The target is the Gnk2-homologous domain of cysteine-rich receptor-like protein kinase 25 from Arabidopsis thaliana.

Target sequence: IRPGVFLTNKQNITENQVSRFNESLPALLIDVAVKAALSSRKFATEKANFTVFQTIYSLVQCTPDLTNQDCESCLRQVINYLPRCCDRSVGGRVIAPSCSFRYELYPF

Starting minibinder sequence: MSKEEREFVEKQLKAIQEEIKVTEDLLDGGIKSEENYEYKKEFLETYLEKLRPHEKELIEELEADQ

Co-folded model of the target and the binder:
Amino acid sequence: IRPGVFLTNKQNITENQVSRFNESLPALLIDVAVKAALSSRKFATEKANFTVFQTIYSLVQCTPDLTNQDCESCLRQVINYLPRCCDRSVGGRVIAPSCSFRYELYPF
Amino acid sequence: MSKEEREFVEKQLKAIQEEIKVTEDLLDGGIKSEENYEYKKEFLETYLEKLRPHEKELIEELEADQ
């Protein structure tokens, strides 16, 4: 699988919360990816509570030429690459040939 | 379209416009030192070719709604 281009925030999640973040972020991104793939517009945003003070905000999209299944497959592939590209970063954007995702700890 | 659908399309348009800008910046030097530069340049150019017509379609949809 060819990786996309990754833009990440240099700031990291606090060390004692990394395990929780590594569970919460992929779960959120998969959820929003499924929503986008089922949408006629191939676009979705979603948020998830992370701590009492922090919410993760996410956005995913696919190019309009993709089927539902191809959109979900594209997004799942880039999301599965998170531990290799984006370890513990508080924000990131990944652009792949036909899909992209972004997450931050602030609304955008 | 409904108010809710119009807000959704406006959010999508903003996201697409931001992605176009980010992709243009990457092509304008942002990926110059990256591994597999030629491959990444090629797919980013192809991606822009998909994004620009999509941006136009969303703009036209919003204009037709007014």
């Amino acid at each position: 699988i060819r990786p996309g281009v990754f833009l990440t925030n240099k700031q990291n999640i606090t060390e004692n919360q990394v395990s929780r973040f590594n569970e919460s972020l992929p779960a959120l991104l998969i959820d929003v990816a499924v929503k986008a793939a089922l949408s006629s517009r191939k676009f979705a945003t979603e948020k998830a509570n992370f701590t009492v003070f922090q919410t993760i905000y996410s956005l995913v999209q696919c190019t309009p030429d993709l089927t539902n299944q191809d959109c979900e497959s594209c997004l799942r592939q880039v999301i599965n690459y998170l531990p290799r590209c984006c370890d513990r970063s508080v924000g990131g954007r990944v652009i792949a040939p036909s899909c992209s995702f972004r997450y931050e700890l602030y609304p955008f | 379209m409904s108010k809710e659908e119009r807000e959704f399309v406006e959010k999508q348009l903003k996201a697409i416009q931001e992605e176009i800008k980010v992709t243009e910046d990457l092509l304008d030097g942002g990926i110059k030192s990256e591994e597999n530069y030629e491959y990444k340049k090629e797919f980013l150019e192809t991606y822009l070719e998909k994004l620009r017509p999509h941006e136009k379609e969303l703009i036209e949809e919003l204009e037709a709604d007014q």

All structures and outcomes here come from computational prediction, and none from an assay.

First, isoleucine in place of the binder's Lys40 and proline in place of its Arg52 are examined together. Predicted binding is greatly diminished. Lys40 rests against target Val5, whereas isoleucine only grazes target Gly4 and Val5. Position 52 has no stable contact either way, but it lies within the second helix, where proline cannot donate a backbone hydrogen bond. A disturbed helix is a plausible cause, though the two effects cannot be separated. The starting design is kept.

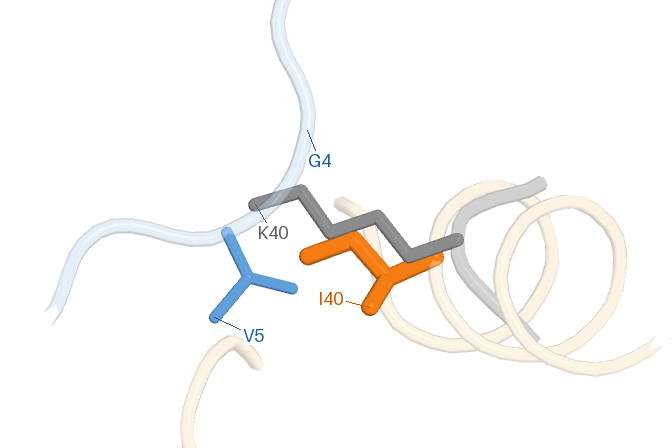
Isoleucine in place of Lys40 near target Gly4 and Val5, with the old side chain gray, the new one orange and target residues blue. In every panel, a dashed line is a polar contact in that particular model; only those that persist from model to model count as bonds in the text.

By the model's reckoning, the variant with glutamate in place of Gln12, in the first helix, is a weaker binder than the starting design. Both side chains lie against target Arg41 and Phe43. Glutamate gains a salt bridge with Arg41 but lacks the amide that donates a hydrogen bond to its backbone, which suggests that this bond is worth more than the added charge.

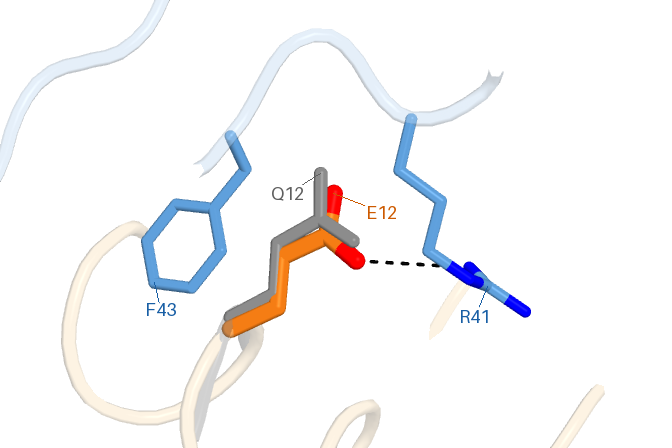
Glutamate in place of Gln12, with target Arg41 and Phe43.

Consider glutamine in place of Glu61, late in the second helix, which worsens predicted binding. The salt bridge with target Arg41 becomes a hydrogen bond. Since glutamine has nearly the same shape as glutamate, the missing negative charge is the likely cause.

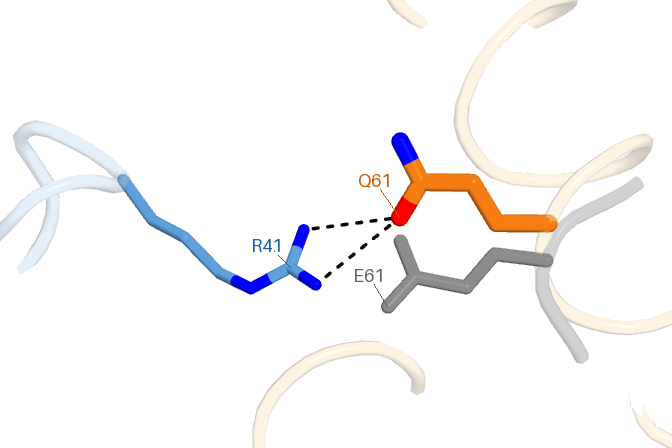
Glutamine in place of Glu61, with target Arg41.

With arginine in place of Tyr47, in the second helix, the computed affinity is about the same. Tyrosine lies against target Thr63 and Ile95 and hydrogen-bonds to Ser100. Arginine keeps the Ser100 bond and adds bonds to the target backbone at Ala96 and Pro97, but binder Glu19 loses its salt bridge with target Arg93. Gains and losses may cancel, and the substitution is not adopted.

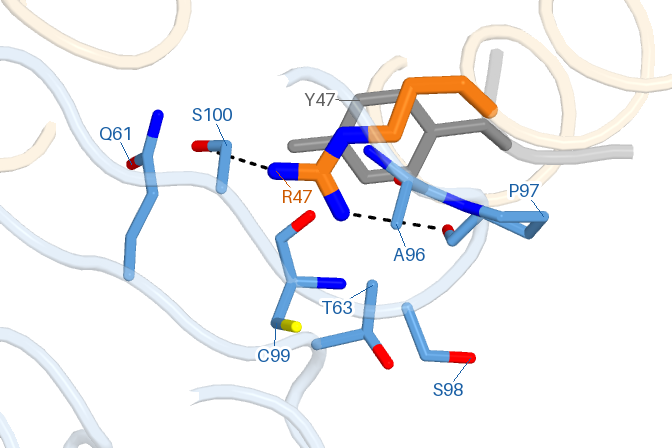
Arginine in place of Tyr47, with target Thr63, Ala96, Pro97 and Ser100.

Binding is next assessed for serine in place of Lys11 with tyrosine in place of Glu34; this variant is predicted to bind less strongly than the starting design. In the first helix, the short serine gives up lysine's hydrogen bond to target Thr45 and most of its contact with target Phe43. In the binder's loop, tyrosine settles against target Val5 and bonds to the backbone of Phe6. The losses may outweigh these gains, but neither substitution is tested alone.

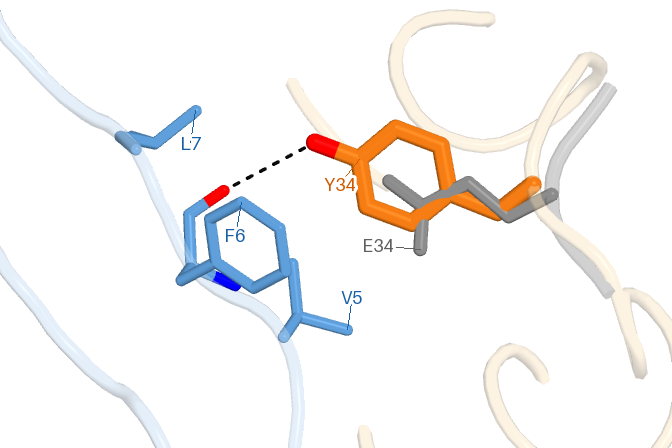
Tyrosine in place of Glu34, with target Val5, Phe6 and Leu7.

Here tyrosine in place of Glu61 is examined. Modelled binding is sharply diminished by it. Tyrosine touches target Arg41 and hydrogen-bonds to it, but cannot form the salt bridge. Binder Glu18 and Glu19 also lose their bridges to target Arg102 and Arg93, which may explain why the penalty exceeds that for glutamine.

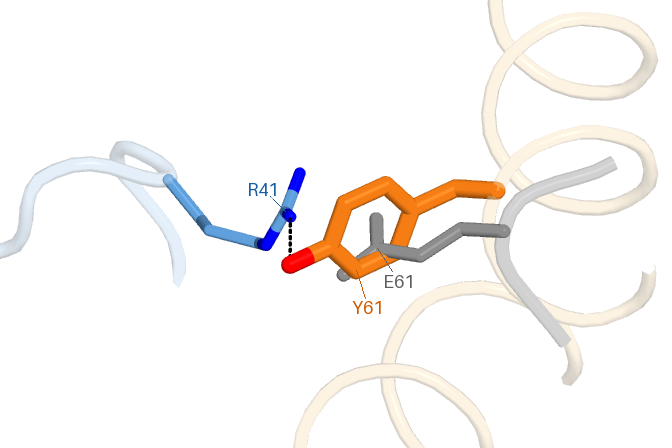
Tyrosine in place of Glu61, with target Arg41.

The model rates the variant with valine in place of Lys11 and tyrosine in place of Lys50 a far weaker binder than the starting design. Lys11 normally contacts target Phe43 and Thr45, while Lys50, in the second helix, forms a salt bridge with target Asp65 and a hydrogen bond to Ser98. The variant cannot be placed reliably on the target, so its contacts are unknown, and neither substitution can be singled out.

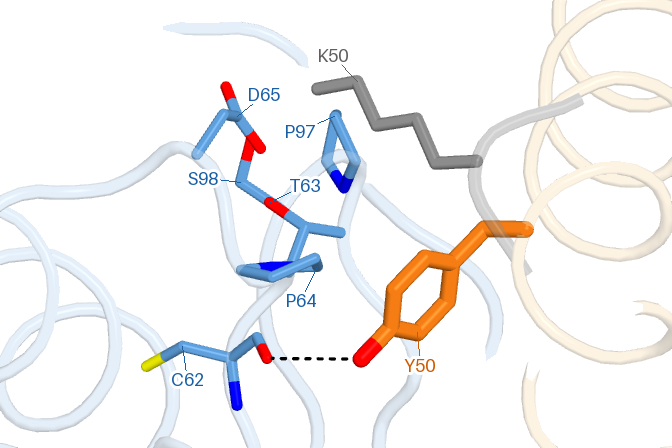
Tyrosine in place of Lys50, with target Thr63, Asp65 and Ser98.

Consider aspartate in place of Glu18, in the first helix, which slightly improves predicted binding. Glutamate pairs with target Arg102 alone, whereas aspartate pairs with both Arg93 and Arg102. The shorter side chain seems to hold the same charge in a better spot. This variant becomes the best design so far.

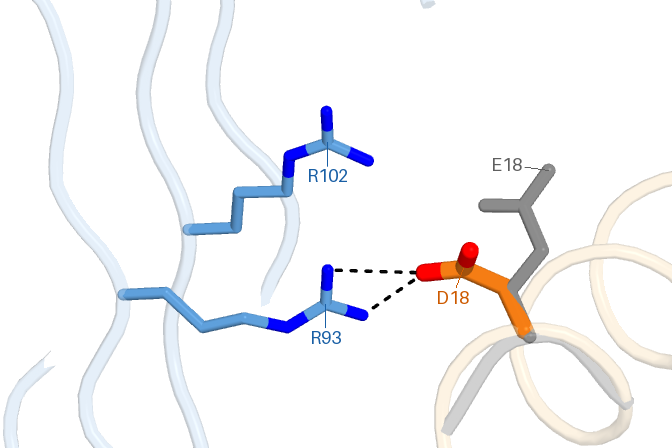
Aspartate in place of Glu18, with target Arg93 and Arg102.

After valine is put in place of Ile16 and isoleucine in place of Leu58, the predicted affinity is higher. These positions, one in each helix, only brush target Gln61 and Arg41 respectively, both before and after. Binder Gln12 gains a hydrogen bond to target Arg41, while binder Glu19 loses one to target Gln61. The contacts do not clearly explain the gain, though the helices may settle differently. Both substitutions are carried forward.

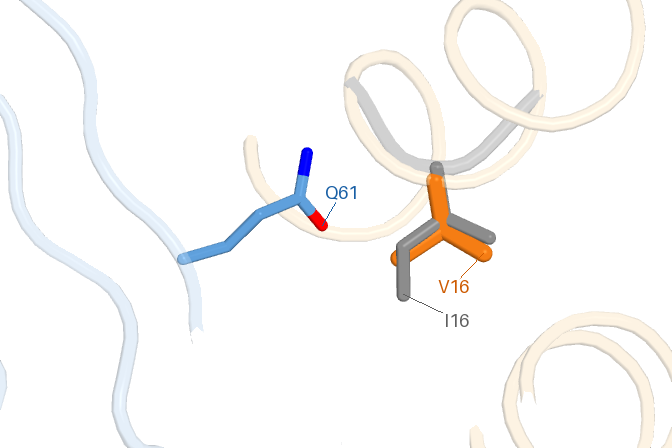
Valine in place of Ile16, with target Gln61.

The next variant assessed has methionine in place of Lys40 and phenylalanine in place of Tyr47; it is expected to bind about as strongly as the best design so far. Methionine keeps the contact with target Val5 and adds Arg2. Phenylalanine stays against target Thr63 and Ile95 and adds Pro97 and Ser98, so the tyrosine hydroxyl appears dispensable. Neither substitution is kept.

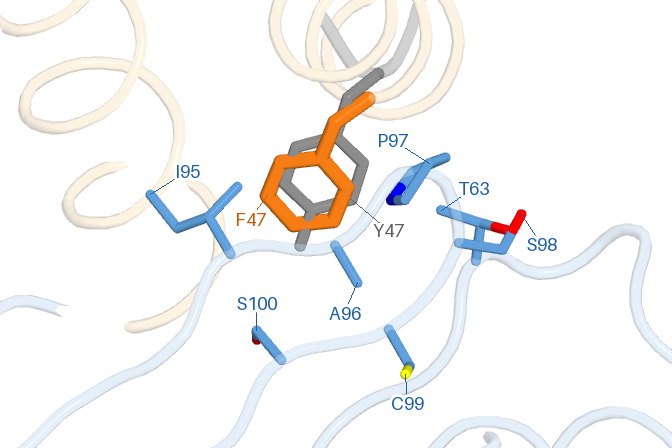
Phenylalanine in place of Tyr47, with target Thr63, Ile95, Pro97 and Ser98.

Here asparagine in place of Glu19 and methionine in place of Tyr47 are examined. Predicted binding is essentially unaffected, and the pair is set aside. In the first helix, asparagine trades the salt bridge with target Arg93 for a hydrogen bond, while still reaching Ile95 and Ser100. Methionine leaves target Thr63 and lies against Val5, Ile95 and Pro97, a nonpolar surface that plausibly suits it.

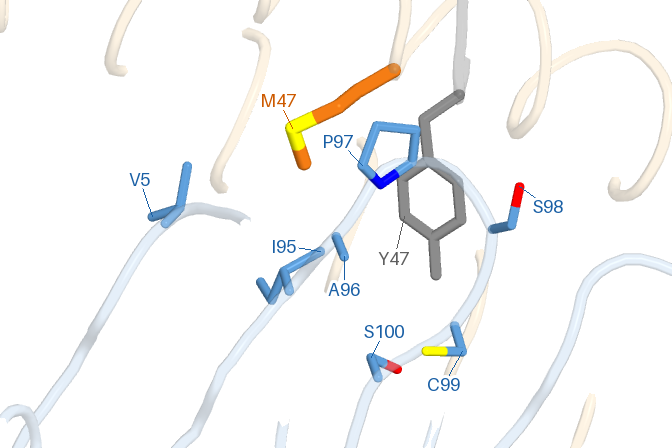
Methionine in place of Tyr47, with target Val5, Ile95 and Pro97.

By the model's reckoning, asparagine in place of Glu19 with glutamate in place of Asn36 gives about as good a binder as the best design so far, which stays unchanged. Asparagine again hydrogen-bonds to target Arg93 and Ser100, and position 36, in the second helix, makes no lasting contact. Binder Asp18 loses both salt bridges without evident net cost, a reason not to lean too heavily on any one modelled contact.

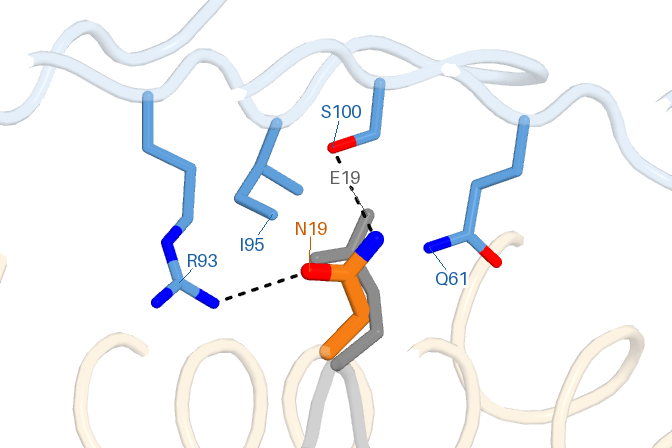
Asparagine in place of Glu19, with target Gln61, Arg93, Ile95 and Ser100.

Consider valine in place of Phe8 with glutamine in place of Asn36, a pair that probably worsens predicted binding and is dropped. The ring of Phe8, in the first helix, lies against target Arg41 and Phe43, which the smaller valine scarcely reaches. Glutamine only skims target Arg2. Lost ring packing is the likelier cause, although the pairing leaves this open.

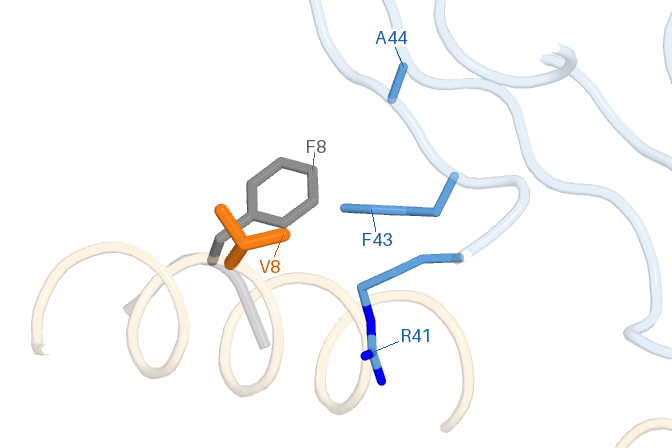
Valine in place of Phe8, with target Arg41, Phe43 and Ala44.

With tryptophan in place of Lys40, the modelled affinity is about the same. The large ring covers target Arg2 and Gly4 as well as Val5, but the binder's Phe43 loses its own contact with Val5. Extra bulk at this end of the target seems to bring no net benefit, and lysine stays.

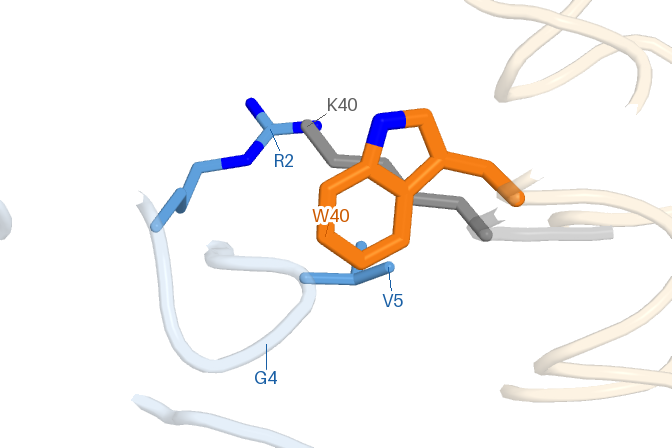
Tryptophan in place of Lys40, with target Arg2, Gly4 and Val5.

Binding is then assessed for aspartate in place of both Glu19 and Asn36; the variant is predicted to bind slightly more strongly than the best design so far. Asp19 keeps the salt bridge with target Arg93 and the hydrogen bond to Ser100, and exchanges contact with Ile95 for a hydrogen bond to Gln61. Asp36 has no consistent partner. A short acid may fit this polar patch better, although the added charge at position 36 could also contribute. Both substitutions are carried forward.

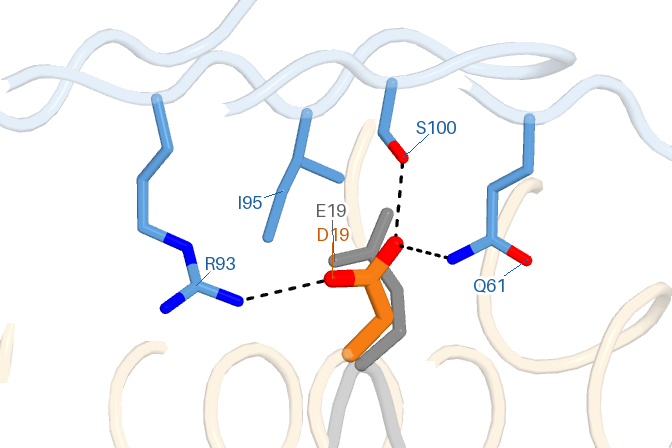
Aspartate in place of Glu19, with target Gln61, Arg93, Ile95 and Ser100.

Here aspartate in place of Val22 and tryptophan in place of Glu61 are examined. Computed binding is diminished, so neither is kept. Val22, in the first helix, rests on target Arg93 and Ile95. Aspartate instead forms a salt bridge with Arg93, while binder Asp18 loses both of its own, perhaps because the acids crowd one another. Tryptophan lies against target Arg41 without pairing with its charge, consistent with the earlier losses at position 61.

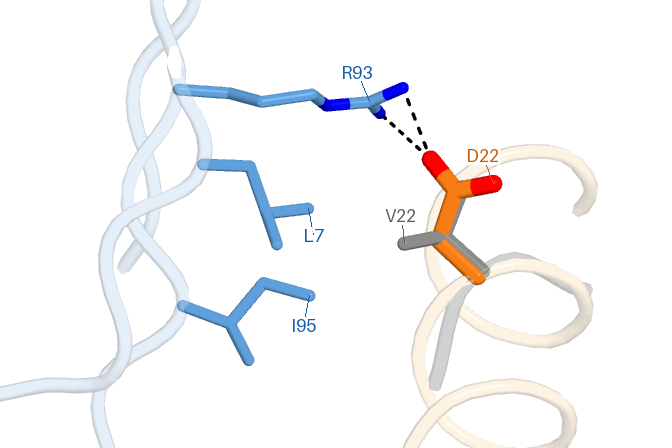
Aspartate in place of Val22, with target Leu7, Arg93 and Ile95.

The model finds the variant with phenylalanine in place of His54, in the second helix, about as good a binder as the best design so far. Either ring sits against target Pro64, suggesting that this contact does not need histidine's polarity. Binder Asp18 again loses its salt bridges with no clear penalty. Histidine is retained.

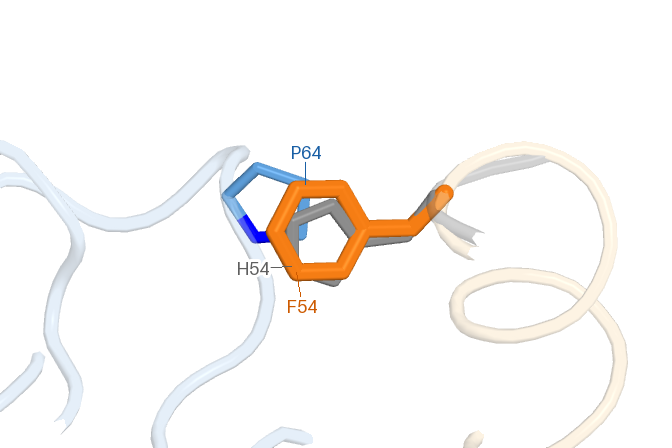
Phenylalanine in place of His54, with target Pro64.

Consider leucine in place of Tyr47, which leaves predicted binding about where it is. In the best design so far, tyrosine spans target Thr63, Ile95 and Pro97 through Ser100, whereas leucine makes only glancing contacts. Binder Asp19 and Leu26 both gain contact with target Ile95, which may compensate. Tyrosine stays.

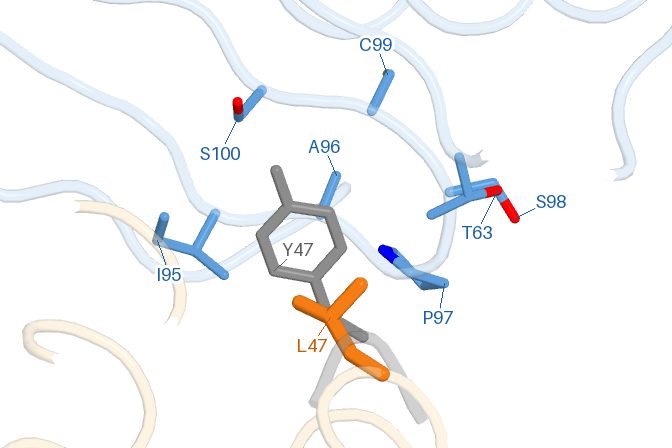
Leucine in place of Tyr47, with target Thr63, Ile95, Ala96 and Pro97.

After isoleucine is put in place of Val16 and valine in place of the binder's Phe43, the predicted affinity is about the same. Position 16 still only brushes target Gln61. Valine keeps the ring's contact with target Pro97 but shifts from Pro3 and Gly4 to Val5 and Ala96. A smaller nonpolar side chain appears tolerable here, at least in this pairing. Neither substitution is adopted.

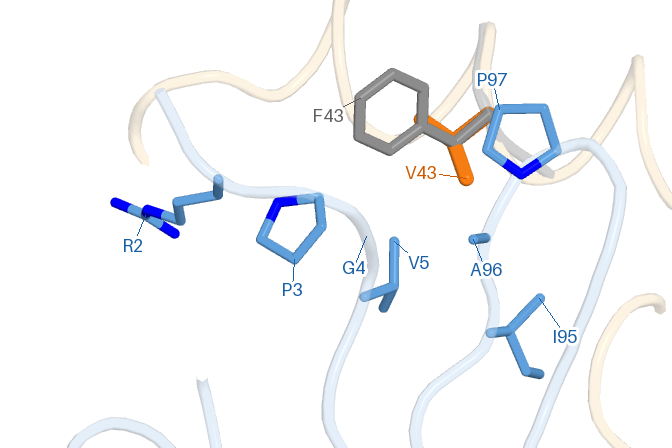
Valine in place of binder Phe43, with target Pro3, Gly4, Val5, Ala96 and Pro97.

The best design overall has valine in place of Ile16, isoleucine in place of Leu58, and aspartate in place of Glu18, Glu19 and Asn36. It is predicted to bind far better than the starting design, and its interface is modelled with confidence.

Final sequence: MSKEEREFVEKQLKAVQDDIKVTEDLLDGGIKSEEDYEYKKEFLETYLEKLRPHEKEIIEELEADQ

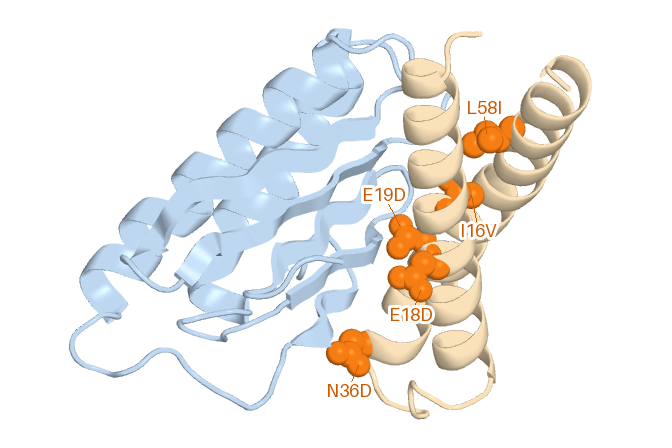
The final complex, with the target pale blue, the binder pale orange and side chains that differ from the start as orange spheres.

The predictions favor a binder that surrounds target Arg41 and Phe43. That means an acid at binder position 61, a glutamine at 12 to bond with the target backbone, and probably an aromatic ring at 8. They slightly favor short acids facing target Arg93 and Arg102: aspartate at 18, and aspartate at 19 together with aspartate at 36. Valine at 16 and isoleucine at 58 are favored as a pair, despite little direct contact. The lysines at 11 and 50, facing target Thr45 and Asp65, and the valine at 22 look worth keeping, though the evidence comes only from double substitutions.

Binder positions 40, 43, 47 and 54 are more permissive, accepting other nonpolar or aromatic side chains, and even arginine at 47, without clear predicted gain. The predictions argue against removing the charge at 61, trading the amide at 12 for an acid and, less certainly, shrinking the side chains that cover target Phe43 or placing proline within the second helix.